# Side-chain changes in a minibinder against an ABM domain-containing protein

The surface covered by the binder spanned a helical region of the target, an ABM domain-containing protein, and a neighbouring strand. It offered nonpolar side chains, several polar groups and a strand backbone available for hydrogen bonding. All structures and binding effects described here were computed, and none was measured.

Target sequence: MTLKQPVTHLAFIRASSGRSAELGARLRDLLEPSLRTPGCLSFTVQRSQADADLWLLSGSWQDQQAMSGYFASPTLEVFGELVQAQVVSSLDLHTFD

Starting minibinder, 65 residues: RRFNREYKIGIDPITLEILYENPGRRQLVVQMVILAARREGEELTEEEAAEVAREIYEEYLREQQ

The predicted pose of the binder on its target:
């Protein structure tokens, strides 16, 4: 009875001063693994046109279960590493259906 | 010292549940607490931040009842 409903996550990620290029490189390295993850419909990494330190990561998934599996995957370790290394000064994660 | 301060970590309840209930991803929630504390001018240890993350998750669980 229940139809699959695509879901999207957005991550607004701010680089620490002087670390934007490093952040961008690490985020772009996520593109291919994420796109290969089962259930991924799209995955993009973009830098703000107005603020060189601000990045947007967007992923859409075929359903909630696919997105939850991605969040549980080793690929997400990159974000913890970036925070620990102080490459990132803010991280805001939101989900949409 | 109390960790009852409201830290606004940048994570919605859906993402919080996904990350916190997976032991290997719980550390990201801890790191987000550290980021939130820095916004308030405080530097938490990982142990302190883990306690705050646990309190945030426990409050989420209570709200589901």
């Amino acid at each position: 009875m229940t139809l699959k409903q695509p879901v999207t996550h957005l991550a607004f990620i701010r680089a620490s001063s002087g670390r934007s290029a490093e952040l961008g490189a690490r985020l772009r390295d996520l593109l291919e693994p994420s796109l290969r993850t089962p259930g991924c419909l799209s995955f993009t990494v973009q830098r703000s046109q107005a603020d060189a330190d601000l990045w947007l990561l967007s992923g859409s998934w075929q359903d909630q279960q696919a997105m939850s599996g991605y969040f549980a995957s080793p690929t997400l370790e990159v974000f913890g590493e970036l925070v620990q290394a102080q490459v990132v000064s803010s991280l805001d994660l939101h989900t949409f259906d | 010292r109390r960790f009852n301060r409201e830290y606004k970590i940048g994570i919605d309840p859906i993402t919080l549940e996904i990350l916190y209930e997976n032991p290997g991803r719980r550390q990201l929630v801890v790191q987000m607490v550290i980021l939130a504390a820095r916004r308030e001018g405080e530097e938490l240890t990982e142990e302190e931040a883990a306690e705050v993350a646990r309190e945030i998750y426990e409050e989420y669980l209570r709200e589901q009842q």

In the starting model, binder loop residues G10 and D12 formed backbone hydrogen bonds with target L93, while T15 and I18 in binder helix 2 rested against target F71. Binder helix 3 ran across the site, from R25 beside target E77 to R38 beside target Q86. Each round altered the working design, meaning the best binder up to that point, and all changed positions belong to the binder.

## Round 1: G to T at position 10

Against the target, the variant with G to T at position 10 was predicted to perform worse than the working design. Threonine kept the backbone hydrogen bond with target L93, so the contacts did not explain the loss. The loop may have needed a conformation that glycine adopts more easily than a branched residue. G10 was retained.

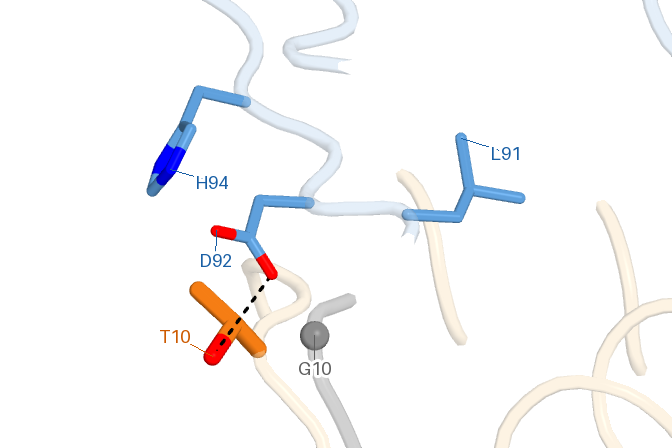
G to T at position 10 near target L91, D92 and H94, with the old side chain in gray, the new one in orange and target residues in blue. Each close-up shows one of several predicted models, with close polar atoms joined by dashes; a bond that most other predictions lack is treated as absent in the text.

## Round 2: R to S at position 38

When R to S at position 38 was evaluated, modelled binding was weaker. Binder R38 had rested against target Q86, whereas serine made no lasting contact and the binder sat differently on the target. The short side chain probably lacked the reach to engage this target loop, and the change was discarded.

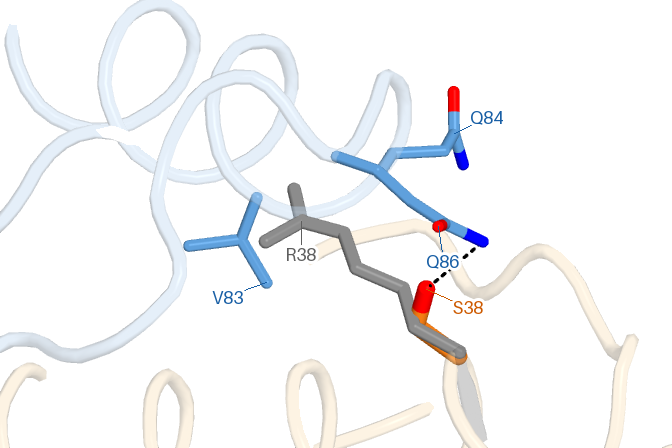
R to S at position 38 near target V83, Q84 and Q86, with the old binder superimposed on the new pose.

## Round 3: E to L at position 46

The change of E to L at position 46 appeared inconsequential for predicted binding. In binder helix 4, E46 only grazed target Q84, and leucine found no steady partner. So marginal a contact apparently contributed little. The working design stayed as it was.

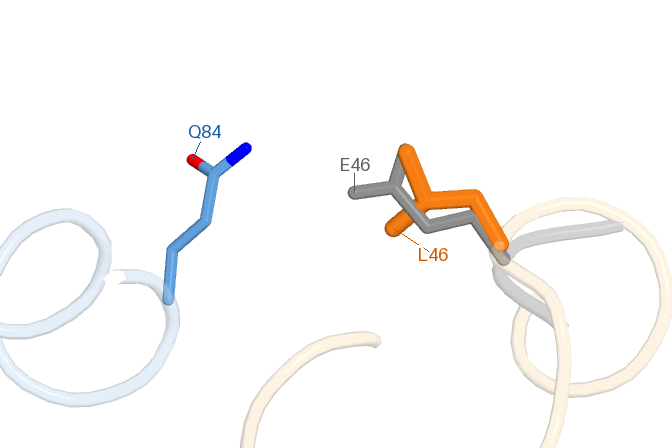
E to L at position 46, shown with target Q84.

## Round 4: Q to H at position 31 and E to T at position 46

With Q to H at position 31 and E to T at position 46, the binder was expected to bind as before. In binder helix 3, Q31 had contacted target V83 and Q84, and histidine lay against target G80 and V83 instead, perhaps an even exchange. Binder T46 brushed target Q84 much as glutamate had. Neither change was kept.

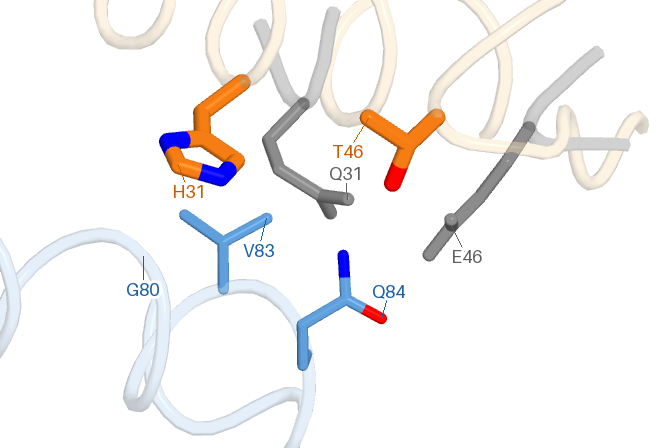
Q to H at position 31 and E to T at position 46, with target G80, V83 and Q84.

## Round 5: M to K at position 32 and A to R at position 50

The variant with M to K at position 32 and A to R at position 50 was a far weaker predicted binder than the working design. It could not be placed reliably on the target and was dropped. Binder M32 had lain against target L91, while A50 in binder helix 4 had no steady target contact. A charge beside the target's leucine may have been costly, or arginine may have disturbed the binder's fold, but the effects could not be separated.

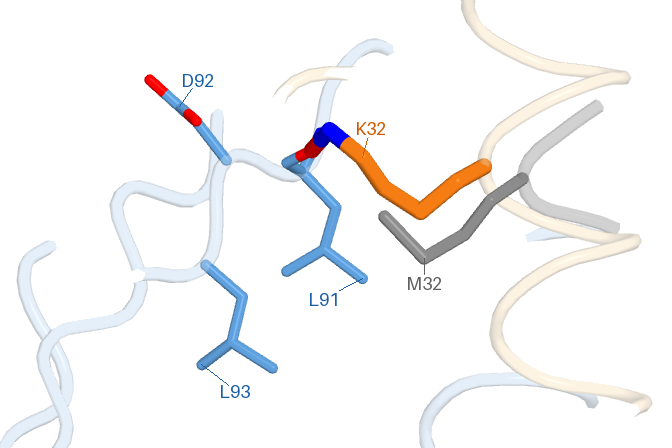
M to K at position 32, with target L91, D92 and L93.

## Round 6: R to G at position 25

In the calculations, the variant with R to G at position 25 performed better than the working design and replaced it. In binder helix 3, R25 had formed a salt bridge with target E77 and hydrogen bonds to the backbone of target A72 and S73. Glycine gave these up and only skimmed target F71 and L76.

Elsewhere, binder T15 gained packing and a hydrogen bond with target T95, and binder Q31 reached target G80, while binder D12 lost its hydrogen bonds to target L93 and T95. Removing the long side chain may have let the binder settle more favorably overall, despite the polar interactions lost.

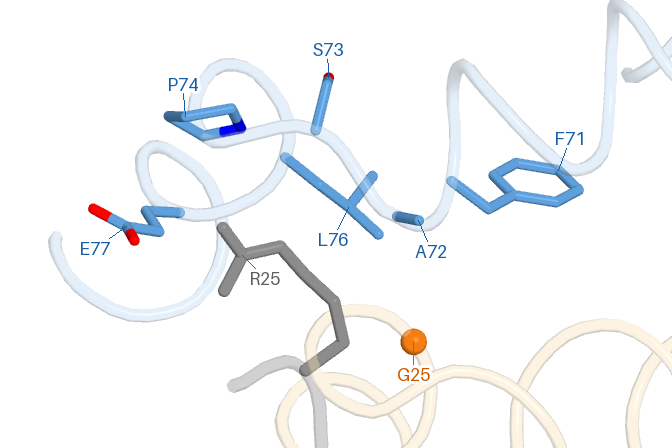
R to G at position 25, with target F71, A72, S73, L76 and E77.

## Round 7: T to I at position 15 and N to G at position 22

Evaluated together, T to I at position 15 and N to G at position 22 left computed binding about as strong as before. Isoleucine lost the hydrogen bond to target T95 but added contact with target F71 and H94, and glycine lost the binder loop's contact with target A72. Binder D12 gained hydrogen bonds to target L93 and H94, while binder Q31 lost its bond to target Q84. These effects may have cancelled, and the pair was not carried forward.

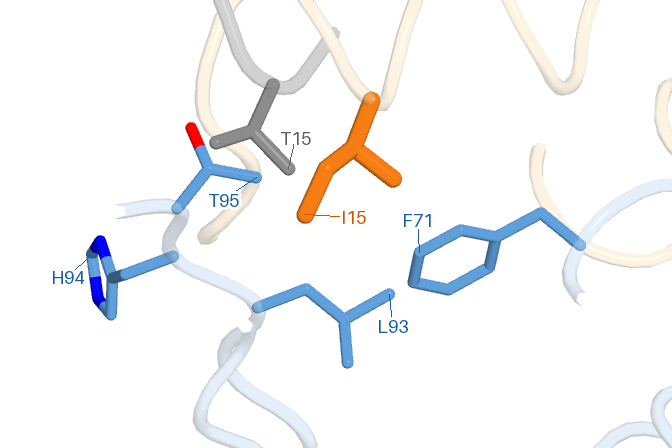
T to I at position 15, with target F71, L93, H94 and T95.

## Round 8: M to A at position 32

The change of M to A at position 32 appeared neutral for modelled binding and was not adopted. Alanine kept only a faint contact with target L91, so the bulk of methionine seemed dispensable. The loss in round 5 therefore more likely arose from an introduced lysine or arginine than from the missing methionine.

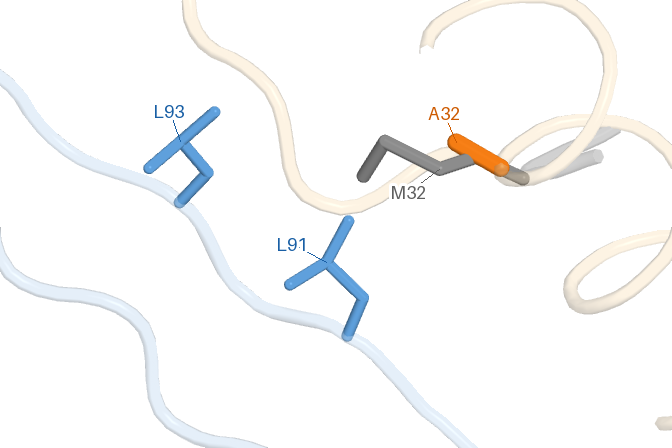
M to A at position 32, with target L91 and L93.

## Round 9: G to F at position 10 and R to Y at position 38

Once G to F at position 10 and R to Y at position 38 were introduced, the binder was predicted to bind more loosely. Binder F10 lost the backbone hydrogen bond with target L93. Binder Y38 lost the hydrogen bond that arginine now made to the backbone of target V83, and only grazed target Q86. Either aromatic residue could have been responsible, and both were rejected.

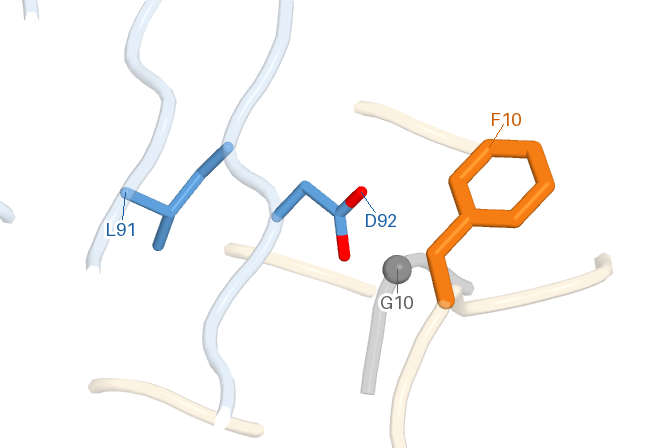
G to F at position 10, with target L91 and D92.

## Round 10: D to F at position 12 and L to A at position 19

Set against the working design, the variant with D to F at position 12 and L to A at position 19 was a far weaker binder in the model. Position 12 touched the target only lightly with either residue, but alanine removed the packing of binder L19 against target F71 and L93. Hydrogen bonds to target T95 and Q84 also disappeared, despite new contacts from binder N22 and M32. Loss of the helix 2 leucine was a plausible cause, though it was not tested alone. The pair was discarded.

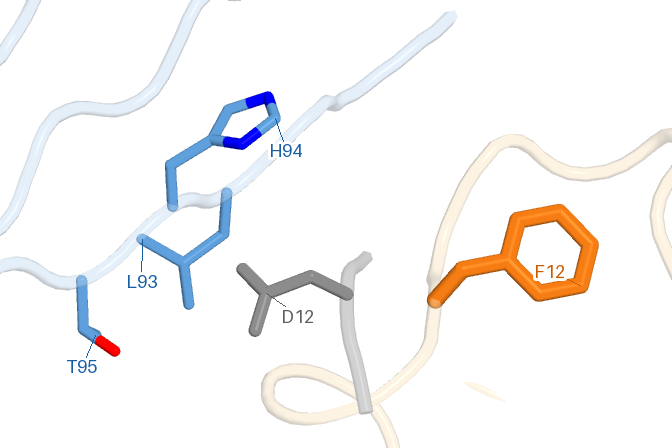
D to F at position 12, with target L93, H94 and T95.

## Round 11: E to T at position 46

The variant with E to T at position 46 was computed to perform on par with the working design. Threonine lost the glancing contact with target Q84, again suggesting that this binder position was peripheral. E46 remained.

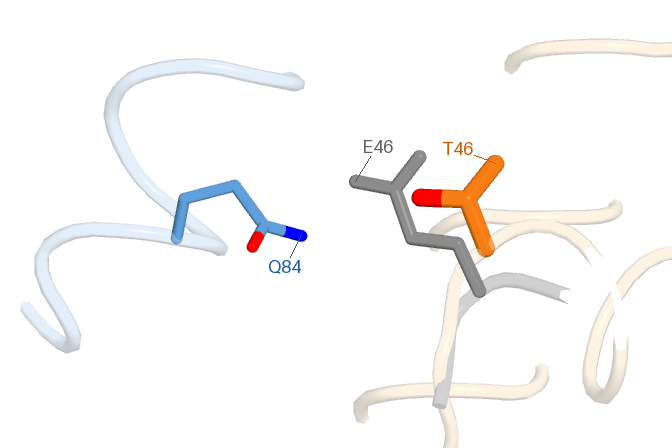
E to T at position 46, shown with target Q84.

## Round 12: Q to L at position 31

On evaluation, Q to L at position 31 gave stronger predicted binding, and the variant became the working design. Glutamine had contacted target G80 and V83 and hydrogen-bonded to target Q84. Leucine gave up that bond and nestled against target F79, G80 and V83, while binder M32 gained contact with target L93. This nonpolar patch of target helix probably suited an aliphatic side chain better than the more polar glutamine or histidine.

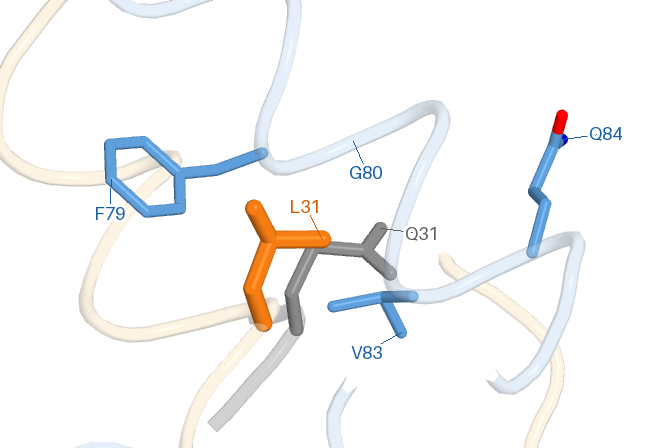
Q to L at position 31, with target F79, G80, V83 and Q84.

## Round 13: E to D at position 6

The change of E to D at position 6 appeared to make no difference to computed binding. Neither acidic residue engaged the target from binder helix 1. A hydrogen bond from binder T15 to the backbone of target T95 was lost without evident cost. The change was not kept.

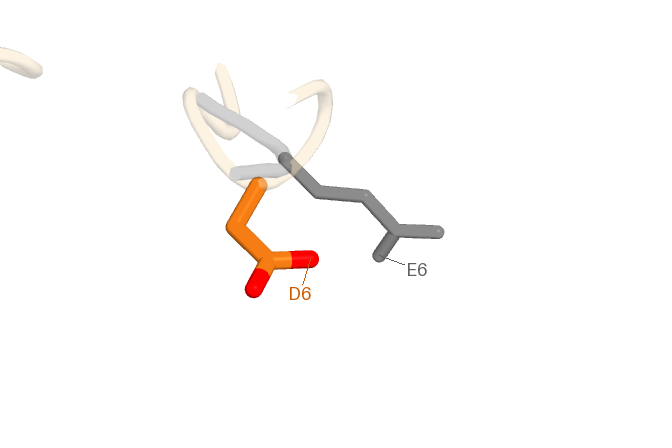
E to D at position 6, with no target residue close enough to be drawn.

## Round 14: D to S at position 12 and L to M at position 28

With D to S at position 12 and L to M at position 28, the binder was expected to hold the target more loosely. Serine lost light contacts with target L93 and H94, and position 28 switched from target F71 to target F79. Binder T15 also lost its bond to the backbone of target T95. Reduced coverage of target F71 may have mattered, but neither change was isolated, and both were dropped.

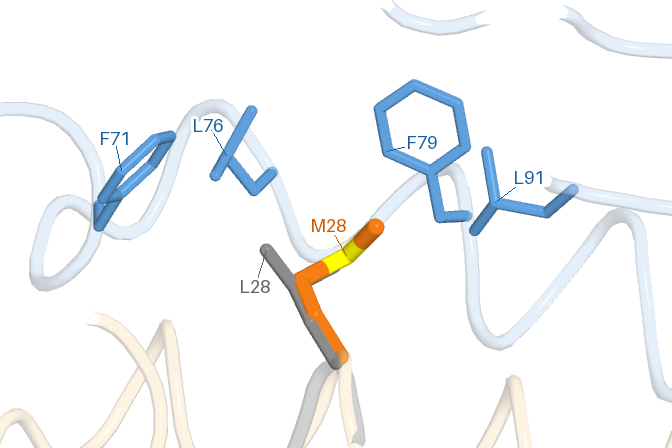
L to M at position 28, with target F71, L76, F79 and L91.

## Round 15: Y to A at position 60

The variant with Y to A at position 60 was predicted to be an equivalent binder and was not adopted. Neither residue made steady contact with the target from binder helix 4, so the ring seemed unnecessary. Binder N22 lost a hydrogen bond to the backbone of target S68, with no apparent penalty.

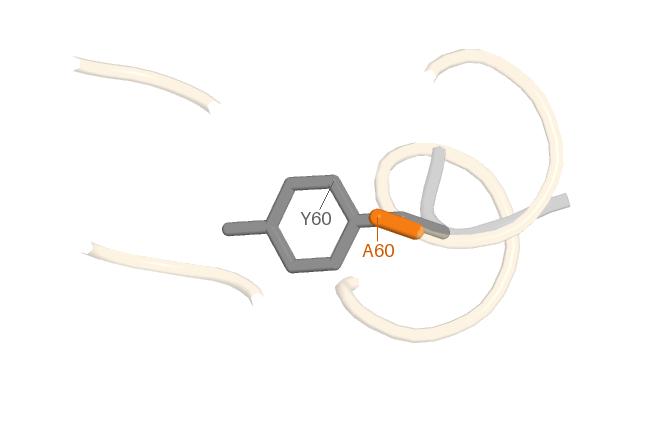
Y to A at position 60, with no target residue near enough to be shown.

## Round 16: L to Y at position 35

Against the target, the variant with L to Y at position 35 performed far worse in the model. In binder helix 3, L35 had fitted among target V83, V88, S89 and S90, whereas tyrosine yielded no reliable bound arrangement. The larger ring and its hydroxyl probably could not be accommodated between the target's helix and strand. L35 was retained.

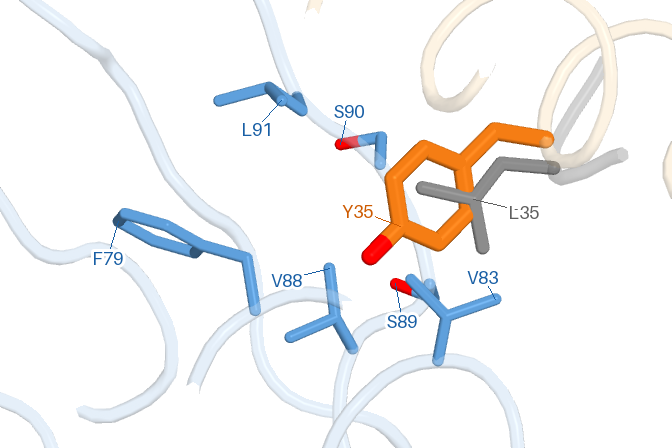
L to Y at position 35, with target F79, V83, V88, S89, S90 and L91.

## Round 17: N to M at position 22 and Y to A at position 60

Evaluated as a pair, N to M at position 22 and Y to A at position 60 strengthened predicted binding, and both entered the working design. Methionine replaced the hydrogen bond to the backbone of target S68 with packing against target Q64, S68 and F71. Binder Q27 gained contact with target L76, although binder T15 and I18 lost some contacts. Position 60 stayed off the interface and its change had been neutral alone, so the gain probably came from methionine lying along the target helix.

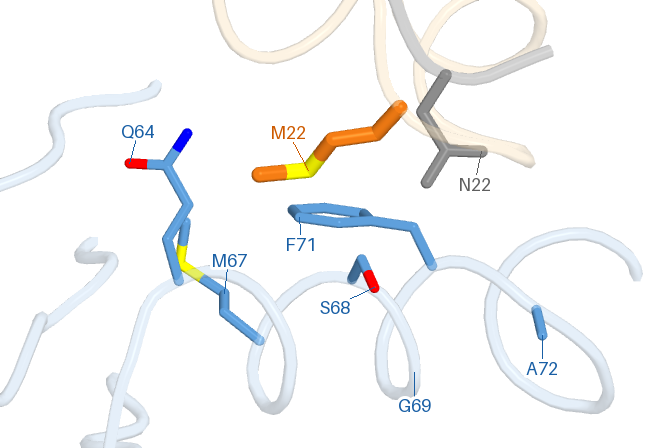
N to M at position 22, with target Q64, M67, S68, F71 and A72.

## Round 18: I to V at position 11 and R to E at position 38

The combination of I to V at position 11 and R to E at position 38 appeared highly detrimental to modelled binding and was rejected. Position 11 only brushed target L93 with either residue. Glutamate lost the hydrogen bond to the backbone of target V83 and most of the contact with target V83 and Q86, and binder L35 lost contact with target S90. Unlike arginine, a carboxylate cannot donate a hydrogen bond to a backbone carbonyl, making position 38 the likelier cause, though valine was not excluded.

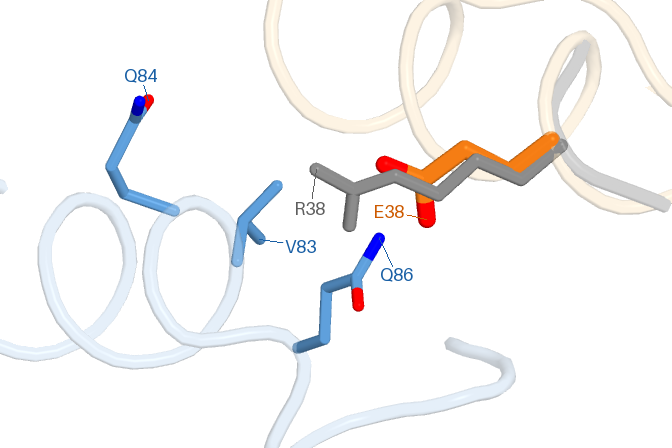
R to E at position 38, with target V83, Q84 and Q86.

## The final design

The best design came from round 17 and carried R to G at position 25, Q to L at position 31, N to M at position 22 and Y to A at position 60. It was predicted to bind far better than the starting design, with a confidently modelled interface.

Final sequence: RRFNREYKIGIDPITLEILYEMPGGRQLVVLMVILAARREGEELTEEEAAEVAREIYEEALREQQ

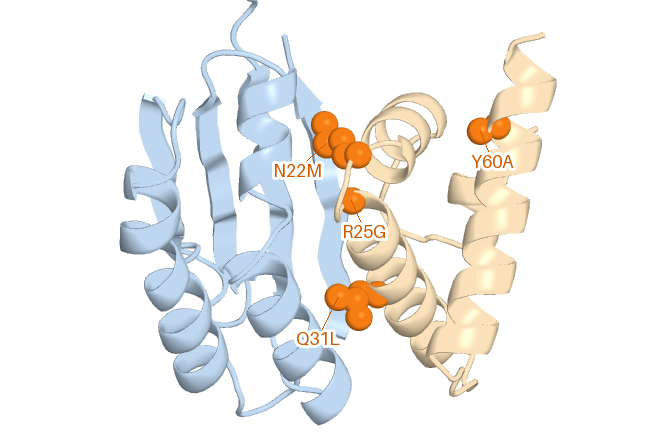
The final complex, with the target in pale blue, the binder in pale orange and side chains that differ from the start as orange spheres.

## What the target wanted from a binder

The predictions favored aliphatic binder side chains across the site: L19, M22 and L28 around target F71, L31 against target F79, G80 and V83, and L35 against target V83, V88 and S90. Hydrogen bonds complemented this packing, from binder G10 to the backbone of target L93, binder T15 to target T95, and binder R38 to the backbone of target V83. Glycine was preferred at position 10, and over arginine at position 25, while position 38 favored the long, positively charged arginine. Positions 6, 46 and 60 tolerated the changes tried, and position 32 tolerated alanine.

The predictions argued against threonine at position 10, tyrosine at position 35 and serine at position 38. Less certainly, because the evidence came from paired changes, they also discouraged lysine at position 32, an acidic or aromatic residue at position 38, and replacement of binder D12, L19 or L28.